# Substitutions in a minibinder against a DUF5666 domain-containing protein

The target is a DUF5666 domain-containing protein from an Eisenbacteria bacterium, possibly a single domain of it.

Target sequence: MRVPAIVSRFTLASALLATMAIPARATTLMREGLDQLTAENELVVQGRVLDTNSHWNDGHTLIFTDVKVRPSQVLKGRQEGDVTFTVLGGTVGDVTTLIIGGAELLPGSDYVLFLSHADLPGAANRLTVRDHAQGAFNVDKGRAFSEAFGDPLLPDGEGRIDVPGGEDGLPIEELTRQVRAHQNR

Starting minibinder, 65 residues: MTYRERIARIIREELERRGFDVSIKIEDVRFAVIDGFPLAYVEFRDPDGSGRKTLYLDPEKYLPQ

Predicted starting complex, target first:
């Protein structure tokens, strides 16, 4: 006989409590190279930040900033027109949310951005800079500088802890070449 | 070093890197589940008492598995 499909009250309650009490996060924040950043993200663009708009999330628990970017090129994925994505952090009135490891993206500045969808506190499935500042590179005078420079990172599988380009950055042409090469794998 | 001490150190180092003149003790660090996300944080104000700032850290991203 194989009919104990009837779930007892205690069994159901225990399962629900376990699933509700423990949101799982599977990864420790490791240093990511351009190969990993390219592979793990859906959209890689270079562009200029046109505008930012800070606002509370739906539950008024954290402040989000929506960032609008005009792409100058799309290195991975497809994008027509301006892209808008959301990051944690910002200021509304006299209240500020700060996020350790968050990228600071300035209107008028040019960036290479590694974007994908992720859940944010109080907002499901939003386009964002995955893994915080490691997915953002400021482009200035033909060089790309990781926004994660100086952030504490765990060593990658080859023992490296430095961001791509280090303190001095890397030529934008080199970054572009590597992204295009890694997506063709 | 304990888990809470490691979190407090990360927070203090970040406050220093950002140029905030704020002294944080280990007992000032709070832990909560906010919209399903377990976060560590501290609340503080600028030295002139204006504004309210909260610095958040996702401890799963900064601690070994």
């Amino acid at each position: 006989m194989r009919v104990p499909a009837i779930v007892s009250r205690f069994t159901l309650a225990s399962a629900l409590l376990a699933t509700m009490a423990i949101p799982a996060r599977a990864t420790t924040l490791m240093r990511e190279g351009l190969d990993q950043l390219t592979a793990e993200n859906e959209l890689v663009v270079q562009g200029r930040v046109l505008d930012t708009n800070s606002h509370w999330n739906d539950g008024h628990t954290l402040i989000f900033t929506d960032v609008k970017v005009r792409p100058s090129q799309v290195l991975k994925g497809r994008q027509e027109g301006d892209v808008t994505f959301t990051v944690l952090g910002g200021t509304v009135g006299d209240v500020t949310t700060l996020i350790i490891g968050g990228a600071e993206l300035l209107p008028g500045s040019d960036y290479v951005l590694f974007l994908s969808h992720a859940d944010l506190p109080g907002a499901a499935n939003r386009l964002t800079v995955r893994d915080h500042a490691q997915g953002a590179f400021n482009v200035d005078k033909g060089r790309a500088f990781s926004e994660a420079f100086g952030d504490p990172l765990l060593p990658d599988g080859e023992g490296r802890i430095d961001v791509p380009g280090g303190e001095d950055g890397l030529p934008i042409e080199e970054l572009t070449r590597q992204v295009r090469a890694h997506q063709n794998r | 070093m304990t888990y809470r001490e490691r979190i407090a150190r990360i927070i203090r180092e970040e406050l220093e890197r950002r140029g905030f003149d704020v002294s944080i003790k280990i007992e000032d660090v709070r832990f909560a589940v906010i919209d399903g996300f377990p976060l560590a944080y501290v609340e503080f104000r600028d030295p002139d008492g204006s504004g309210r700032k909260t610095l958040y850290l996702d401890p799963e991203k900064y601690l070994p598995q």

The binder's third strand pairs with the target through backbone hydrogen bonds, running from R52, T54 and Y56 to target D94, T96, L98 and I100. Side chains from this strand, the first helix and nearby segments gather around the nonpolar target L98 and I100. Elsewhere, binder I34, D35 and F37 meet the target loops holding N57, T61, L62 and D119 to G122.

All structures and effects on binding described here are computed predictions, not measurements. Below, residues belong to the binder unless marked as the target's.

## Design 1: F44M/E60I

The predicted effect of F44M/E60I is strongly negative. F44, in the second strand, rests against target L98, and loop residue E60 grazes target R25, T27 and T28. Neither replacement keeps a steady contact. The binder shifts, and R18 and Y62 lose their hydrogen bonds to the target backbone. A flexible methionine may replace the flat ring poorly, though either substitution could be responsible.

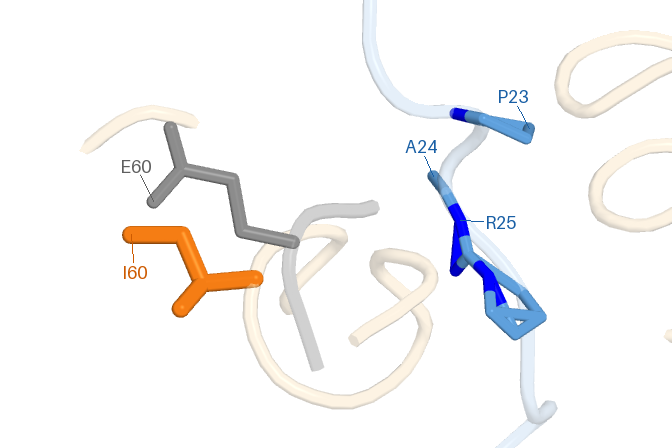
E60I near target P23, A24 and R25, with the old side chain gray, the new one orange and target residues blue. In every panel, a dashed line is a polar contact in that particular model; a bond that most other predictions lack is treated as absent in the text.

## Design 2: D35L/L39I

D35L/L39I also has a strongly negative predicted effect against the start. Loop residue D35 hydrogen-bonds to target N57 and T61, while L39, in the second strand, only brushes target L62. The variant cannot be placed reliably, so its contacts are unknown. Leucine cannot make aspartate's side-chain hydrogen bonds, which may contribute.

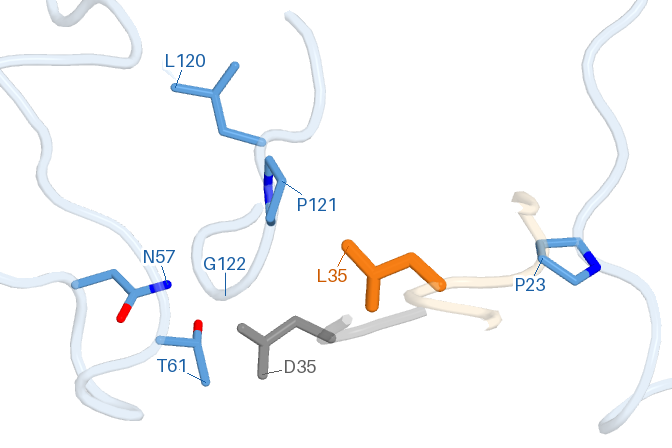
D35L laid onto the earlier pose, near target N57, T61, P121 and G122.

## Design 3: F20Y/E60Y

With F20Y/E60Y, the predicted effect is neutral. In its loop, Y20 lies against target L98 as F20 does, so the added hydroxyl appears tolerated. Y60, like the glutamate, only skims target T27 and T28. The pose shifts and Y62 loses its contact with target L29 and its hydrogen bond to target I100, at no evident net cost.

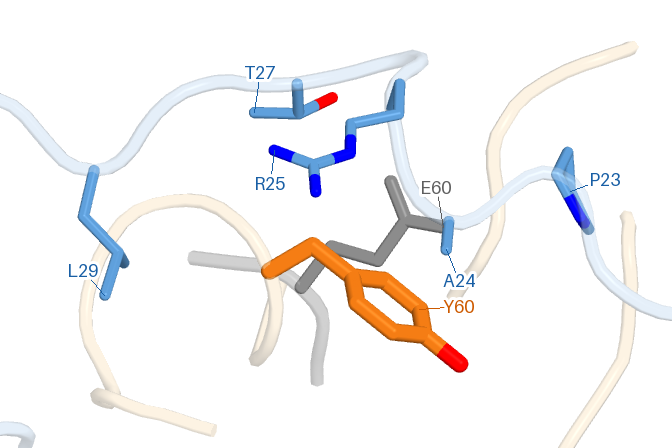
E60Y beside target R25, T27 and L29.

## Design 4: I34G/L63Y

For I34G/L63Y, the predicted effect is negative. Glycine removes the first-strand side chain that covers target T61 and L62, and it may also loosen the strand. In the terminal loop, Y63 meets target P155 in place of L63's backbone hydrogen bond to target T28. Y56 gains a hydrogen bond to target T61, but Y62 stops packing against target I100.

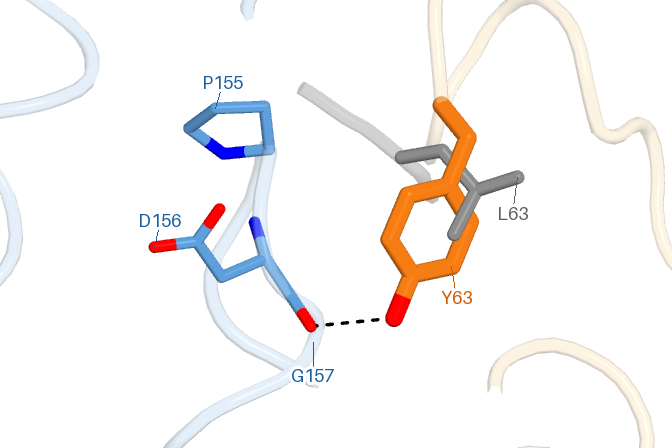
L63Y with target P155, D156 and G157.

## Design 5: R52A/E60D

R52A/E60D leaves predicted binding essentially unchanged. Although the pose shifts, A52 keeps the third strand's hydrogen bonds to target D94 and T96. These come from the backbone, which probably explains why the long arginine is dispensable. The shorter D60 gives up only glancing contacts. The starting sequence remains the best design so far.

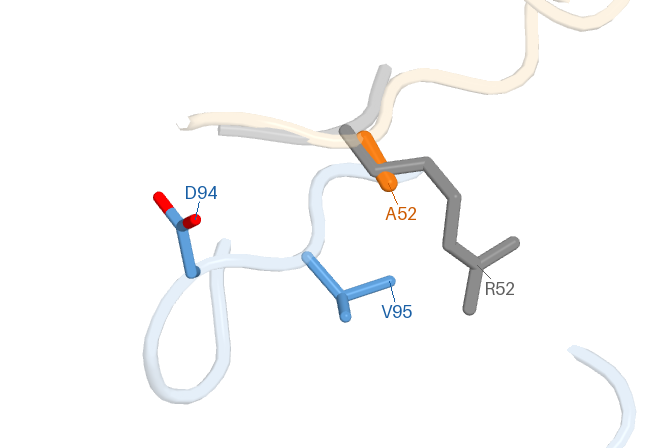
R52A next to target D94 and V95.

## Design 6: D35L/L55D

The predicted effect of D35L/L55D is large and negative. L55, in the third strand, nestles against target L98 and I100, whereas D55 has no lasting contact. Burying a carboxylate on that nonpolar patch would probably be costly. The binder adopts a different pose, with L35 against target L120 and the hydrogen bonds to target N57 and T61 gone.

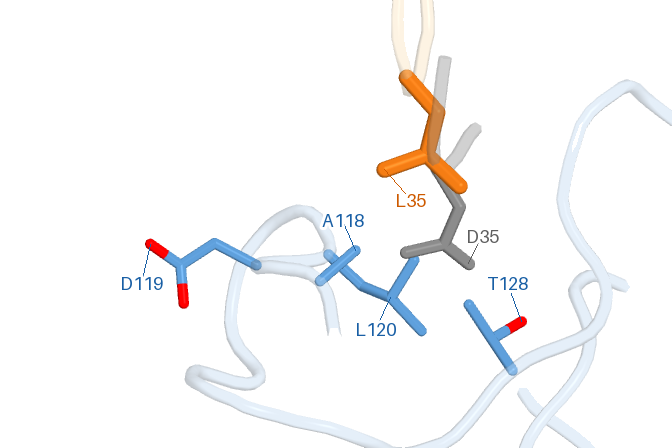
D35L near target A118, D119 and L120, with the old binder laid onto the new pose.

## Design 7: I34W/T54W

I34W/T54W is strongly negative in its predicted effect. W34 touches target T61 but no longer target L62. W54 keeps the strand pairing and adds contact with target V95, yet the binder shifts and D35 loses its hydrogen bond to target T61. One or both indole rings may be too bulky for the original fit.

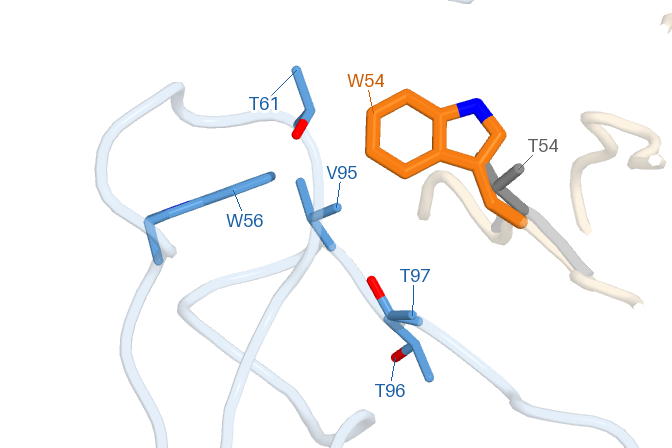
T54W near target W56, V95, T96 and T97, with the old binder laid onto the new pose.

## Design 8: R52L/D58G

A strongly negative effect is predicted for R52L/D58G. L52 retains the backbone bonds to target D94 and T96. Loop residue D58 has no stable target contact, and G58 only grazes target I99. However, the pose shifts and Y62 lets go of target I100. Since position 52 tolerates alanine, a loop loosened by glycine is a plausible but unproven cause.

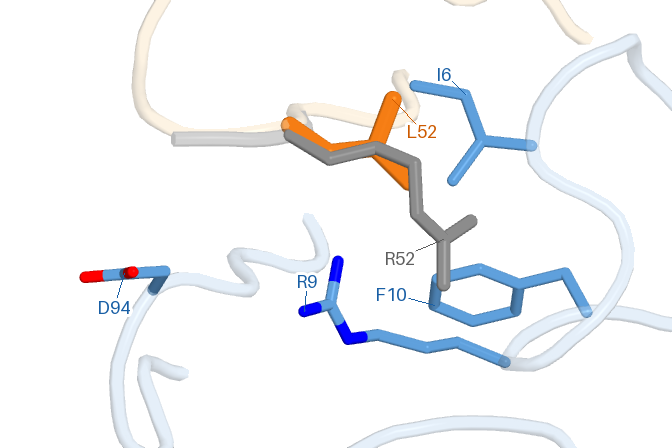
R52L near target I6, R9, F10 and D94, with the old binder laid onto the new pose.

## Design 9: R17N/F37Y

R17N/F37Y has a neutral predicted effect. In the first helix, asparagine loses R17's faint contact with target D151. In the second strand, Y37 keeps a ring against target L120 and P121, and hydrogen-bonds to the backbone of target D119 where F37 simply packs. Y62 also reaches target H132. An exposed hydrogen bond competes with water, which may limit its value.

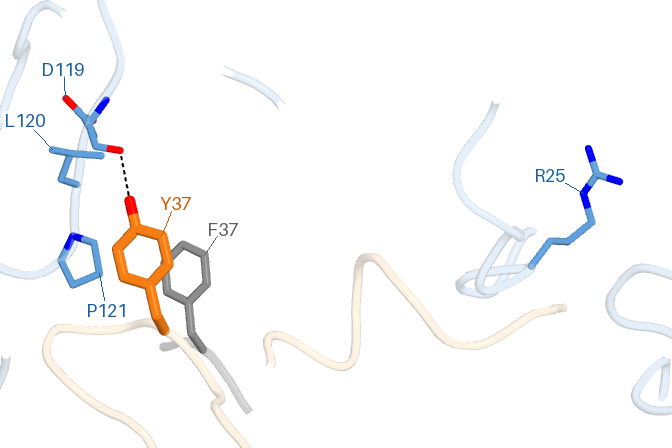
F37Y beside target D119, L120 and P121.

## Design 10: L55Q/K61Y

For L55Q/K61Y, the predicted effect is strongly negative. Q55 hydrogen-bonds to target T97 and pairs with the backbone of target L98, but the leucine's packing against target L98 and I100 disappears. In the shifted pose, loop residue 61 trades its backbone bond to target L29 for contact with target I22. Both polar replacements of L55 occur in much poorer designs, suggesting that this position needs a nonpolar side chain.

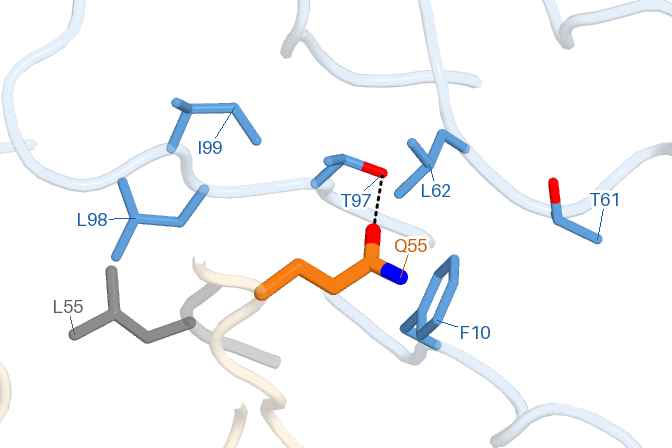
L55Q near target T97, L98 and I99, with the old binder laid onto the new pose.

## Design 11: R18L/K53L

R18L/K53L has a negative predicted effect. From the first helix, R18 hydrogen-bonds to the backbone of target I99, while L18 has no side-chain donor and merely brushes target L98. On the third strand, L53 keeps contact with target T96 and adds target L98. The binder shifts, F20 leaves target L98, and hydrogen bonds to target T61 and L29 break. The added nonpolar contact apparently fails to repay these losses.

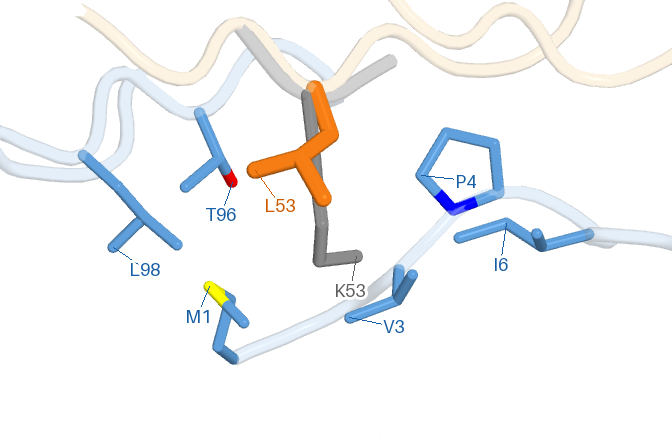
K53L near target T96 and L98, with the old binder laid onto the new pose.

## Design 12: E14L/Y62L

The effect predicted for E14L/Y62L is strongly negative. Helix residue E14 and loop residue Y62 both lean on target I100, and Y62 also hydrogen-bonds to its backbone and touches target L29. No dependable pose emerges for the variant. Losing the ring and the polar groups around target I100 may matter, but the substitutions cannot be separated.

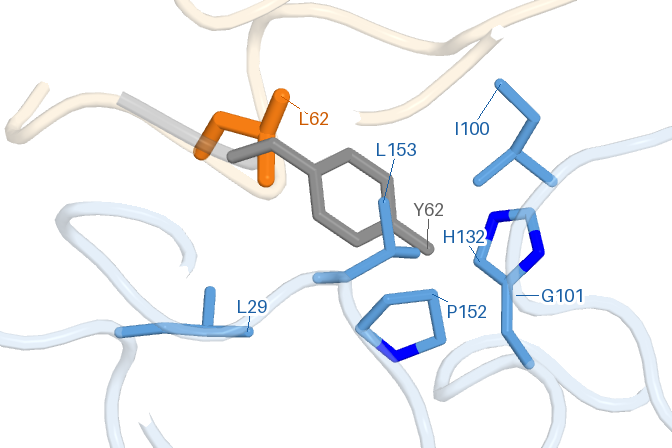
Y62L with target L29, I100, H132 and P152.

## Design 13: E14D/L39Y

The predicted effect of E14D/L39Y is positive. Where L39 hardly reaches target L62, the larger Y39 lies against both target L62 and P121, spanning two loops. D14 keeps the charge and the contact with target I100. R18 gains packing against target L98, and D35 exchanges its hydrogen bond to target T61 for one to the backbone of target G122. Better filling by the ring is a likely explanation, though E14D may contribute. This becomes the best design so far, and both substitutions are carried forward.

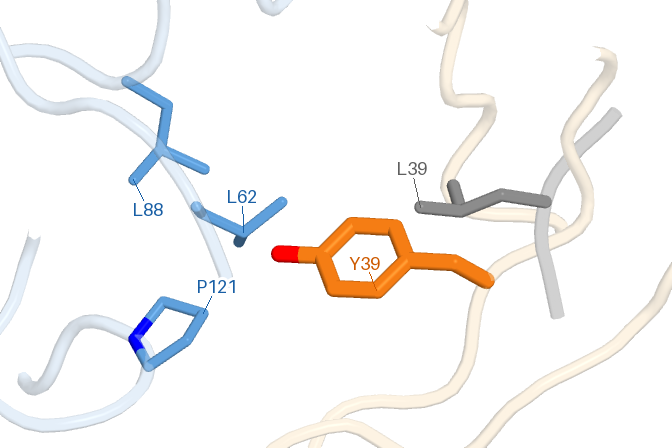
L39Y with target L62, L88 and P121.

## Design 14: I11A/Y56G

Added to design 13, I11A/Y56G has a strongly negative predicted effect. Y56 packs against target L62, T97 and I99 while its backbone pairs with target L98 and I100. Helix residue I11 only skims target I100. The variant has no trustworthy pose. Glycine removes the ring and probably destabilizes the pairing strand, while alanine could weaken the binder's own core.

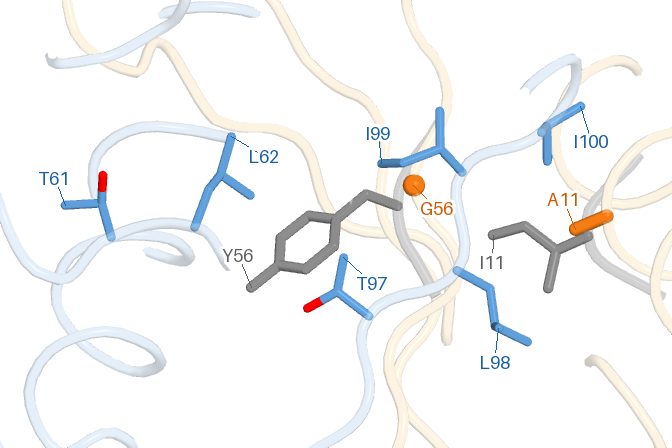
Y56G and I11A with target L62 and T97 to I100.

## Design 15: R17K/F37Y

R17K/F37Y makes no appreciable predicted difference to design 13. There, R17 forms a salt bridge with target D151, and the equally charged K17 preserves it. Y37 stays against target L120 and P121, again suggesting that either ring serves. D35 bonds to target N57 and T61 instead of target G122. Neither substitution is kept.

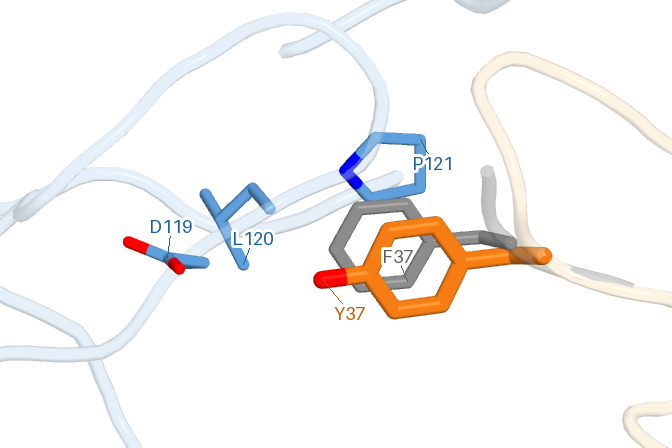
F37Y with target D119, L120 and P121.

## Design 16: K61Y/L63F

Compared with design 13, K61Y/L63F has a positive predicted effect. K61 there touches target L29 and H132, whereas Y61 rests against target D131 and H132 and hydrogen-bonds to target Q134. Tyrosine's broad ring and hydroxyl seem suited to this polar loop. D58 also gains contact with target H132, while F63, like L63, only grazes target P155.

The contacts point to Y61, although it is not tested alone. Its presence in the much poorer design 10 suggests that L55Q, or the different background, accounts for that result. Both substitutions are kept.

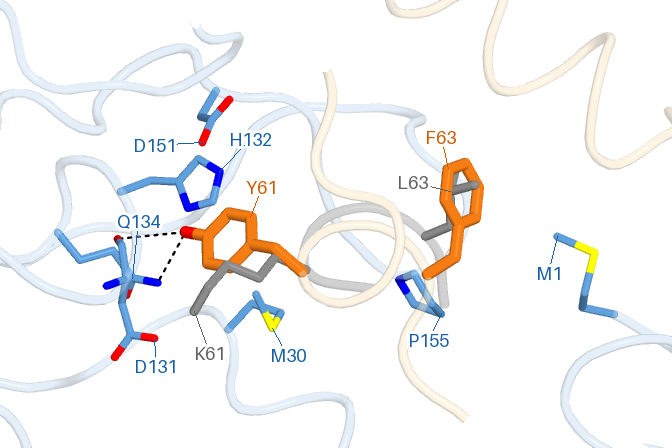
K61Y and L63F near target D131, H132, Q134 and P155, with the old binder laid onto the new pose.

## The resulting design

Design 16 is the best overall, carrying E14D/L39Y/K61Y/L63F. The combined predicted effect relative to the start is strongly positive, and the interface is modelled with confidence.

Final sequence: MTYRERIARIIREDLERRGFDVSIKIEDVRFAVIDGFPYAYVEFRDPDGSGRKTLYLDPEYYFPQ

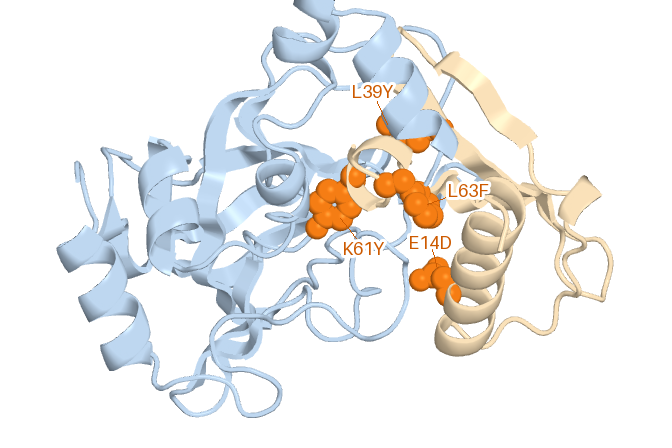
The whole final complex, with the target pale blue, the binder pale orange and the substituted side chains as orange spheres.

## What this target wants from a binder

The predictions favor a strand that pairs with target D94 to I100 through the backbones of positions 52, 54 and 56. Around it, they favor nonpolar cover for target L98 and I100 from F20, L55 and L57, with aromatic Y56 over target T97 and I99. R18 and Y62 add hydrogen bonds to the target backbone, and in the final model R6 and R18 form salt bridges with target D156 and E104, respectively.

On the surrounding loops, the favored arrangement has I34 against target T61 and L62, aspartate at 35, and phenylalanine or tyrosine at 37. The improved designs add tyrosine at 39 to span target L62 and P121, then tyrosine at 61 to reach target D131, H132 and Q134. Position 60 appears to offer little.

The predictions disfavor designs with polar residues at 55, glycine at 34, 56 or 58, leucine at 18, 35 or 62, methionine at 44, or tryptophans at 34 and 54. Because every substitution comes with a partner, these preferences for individual positions remain inferences.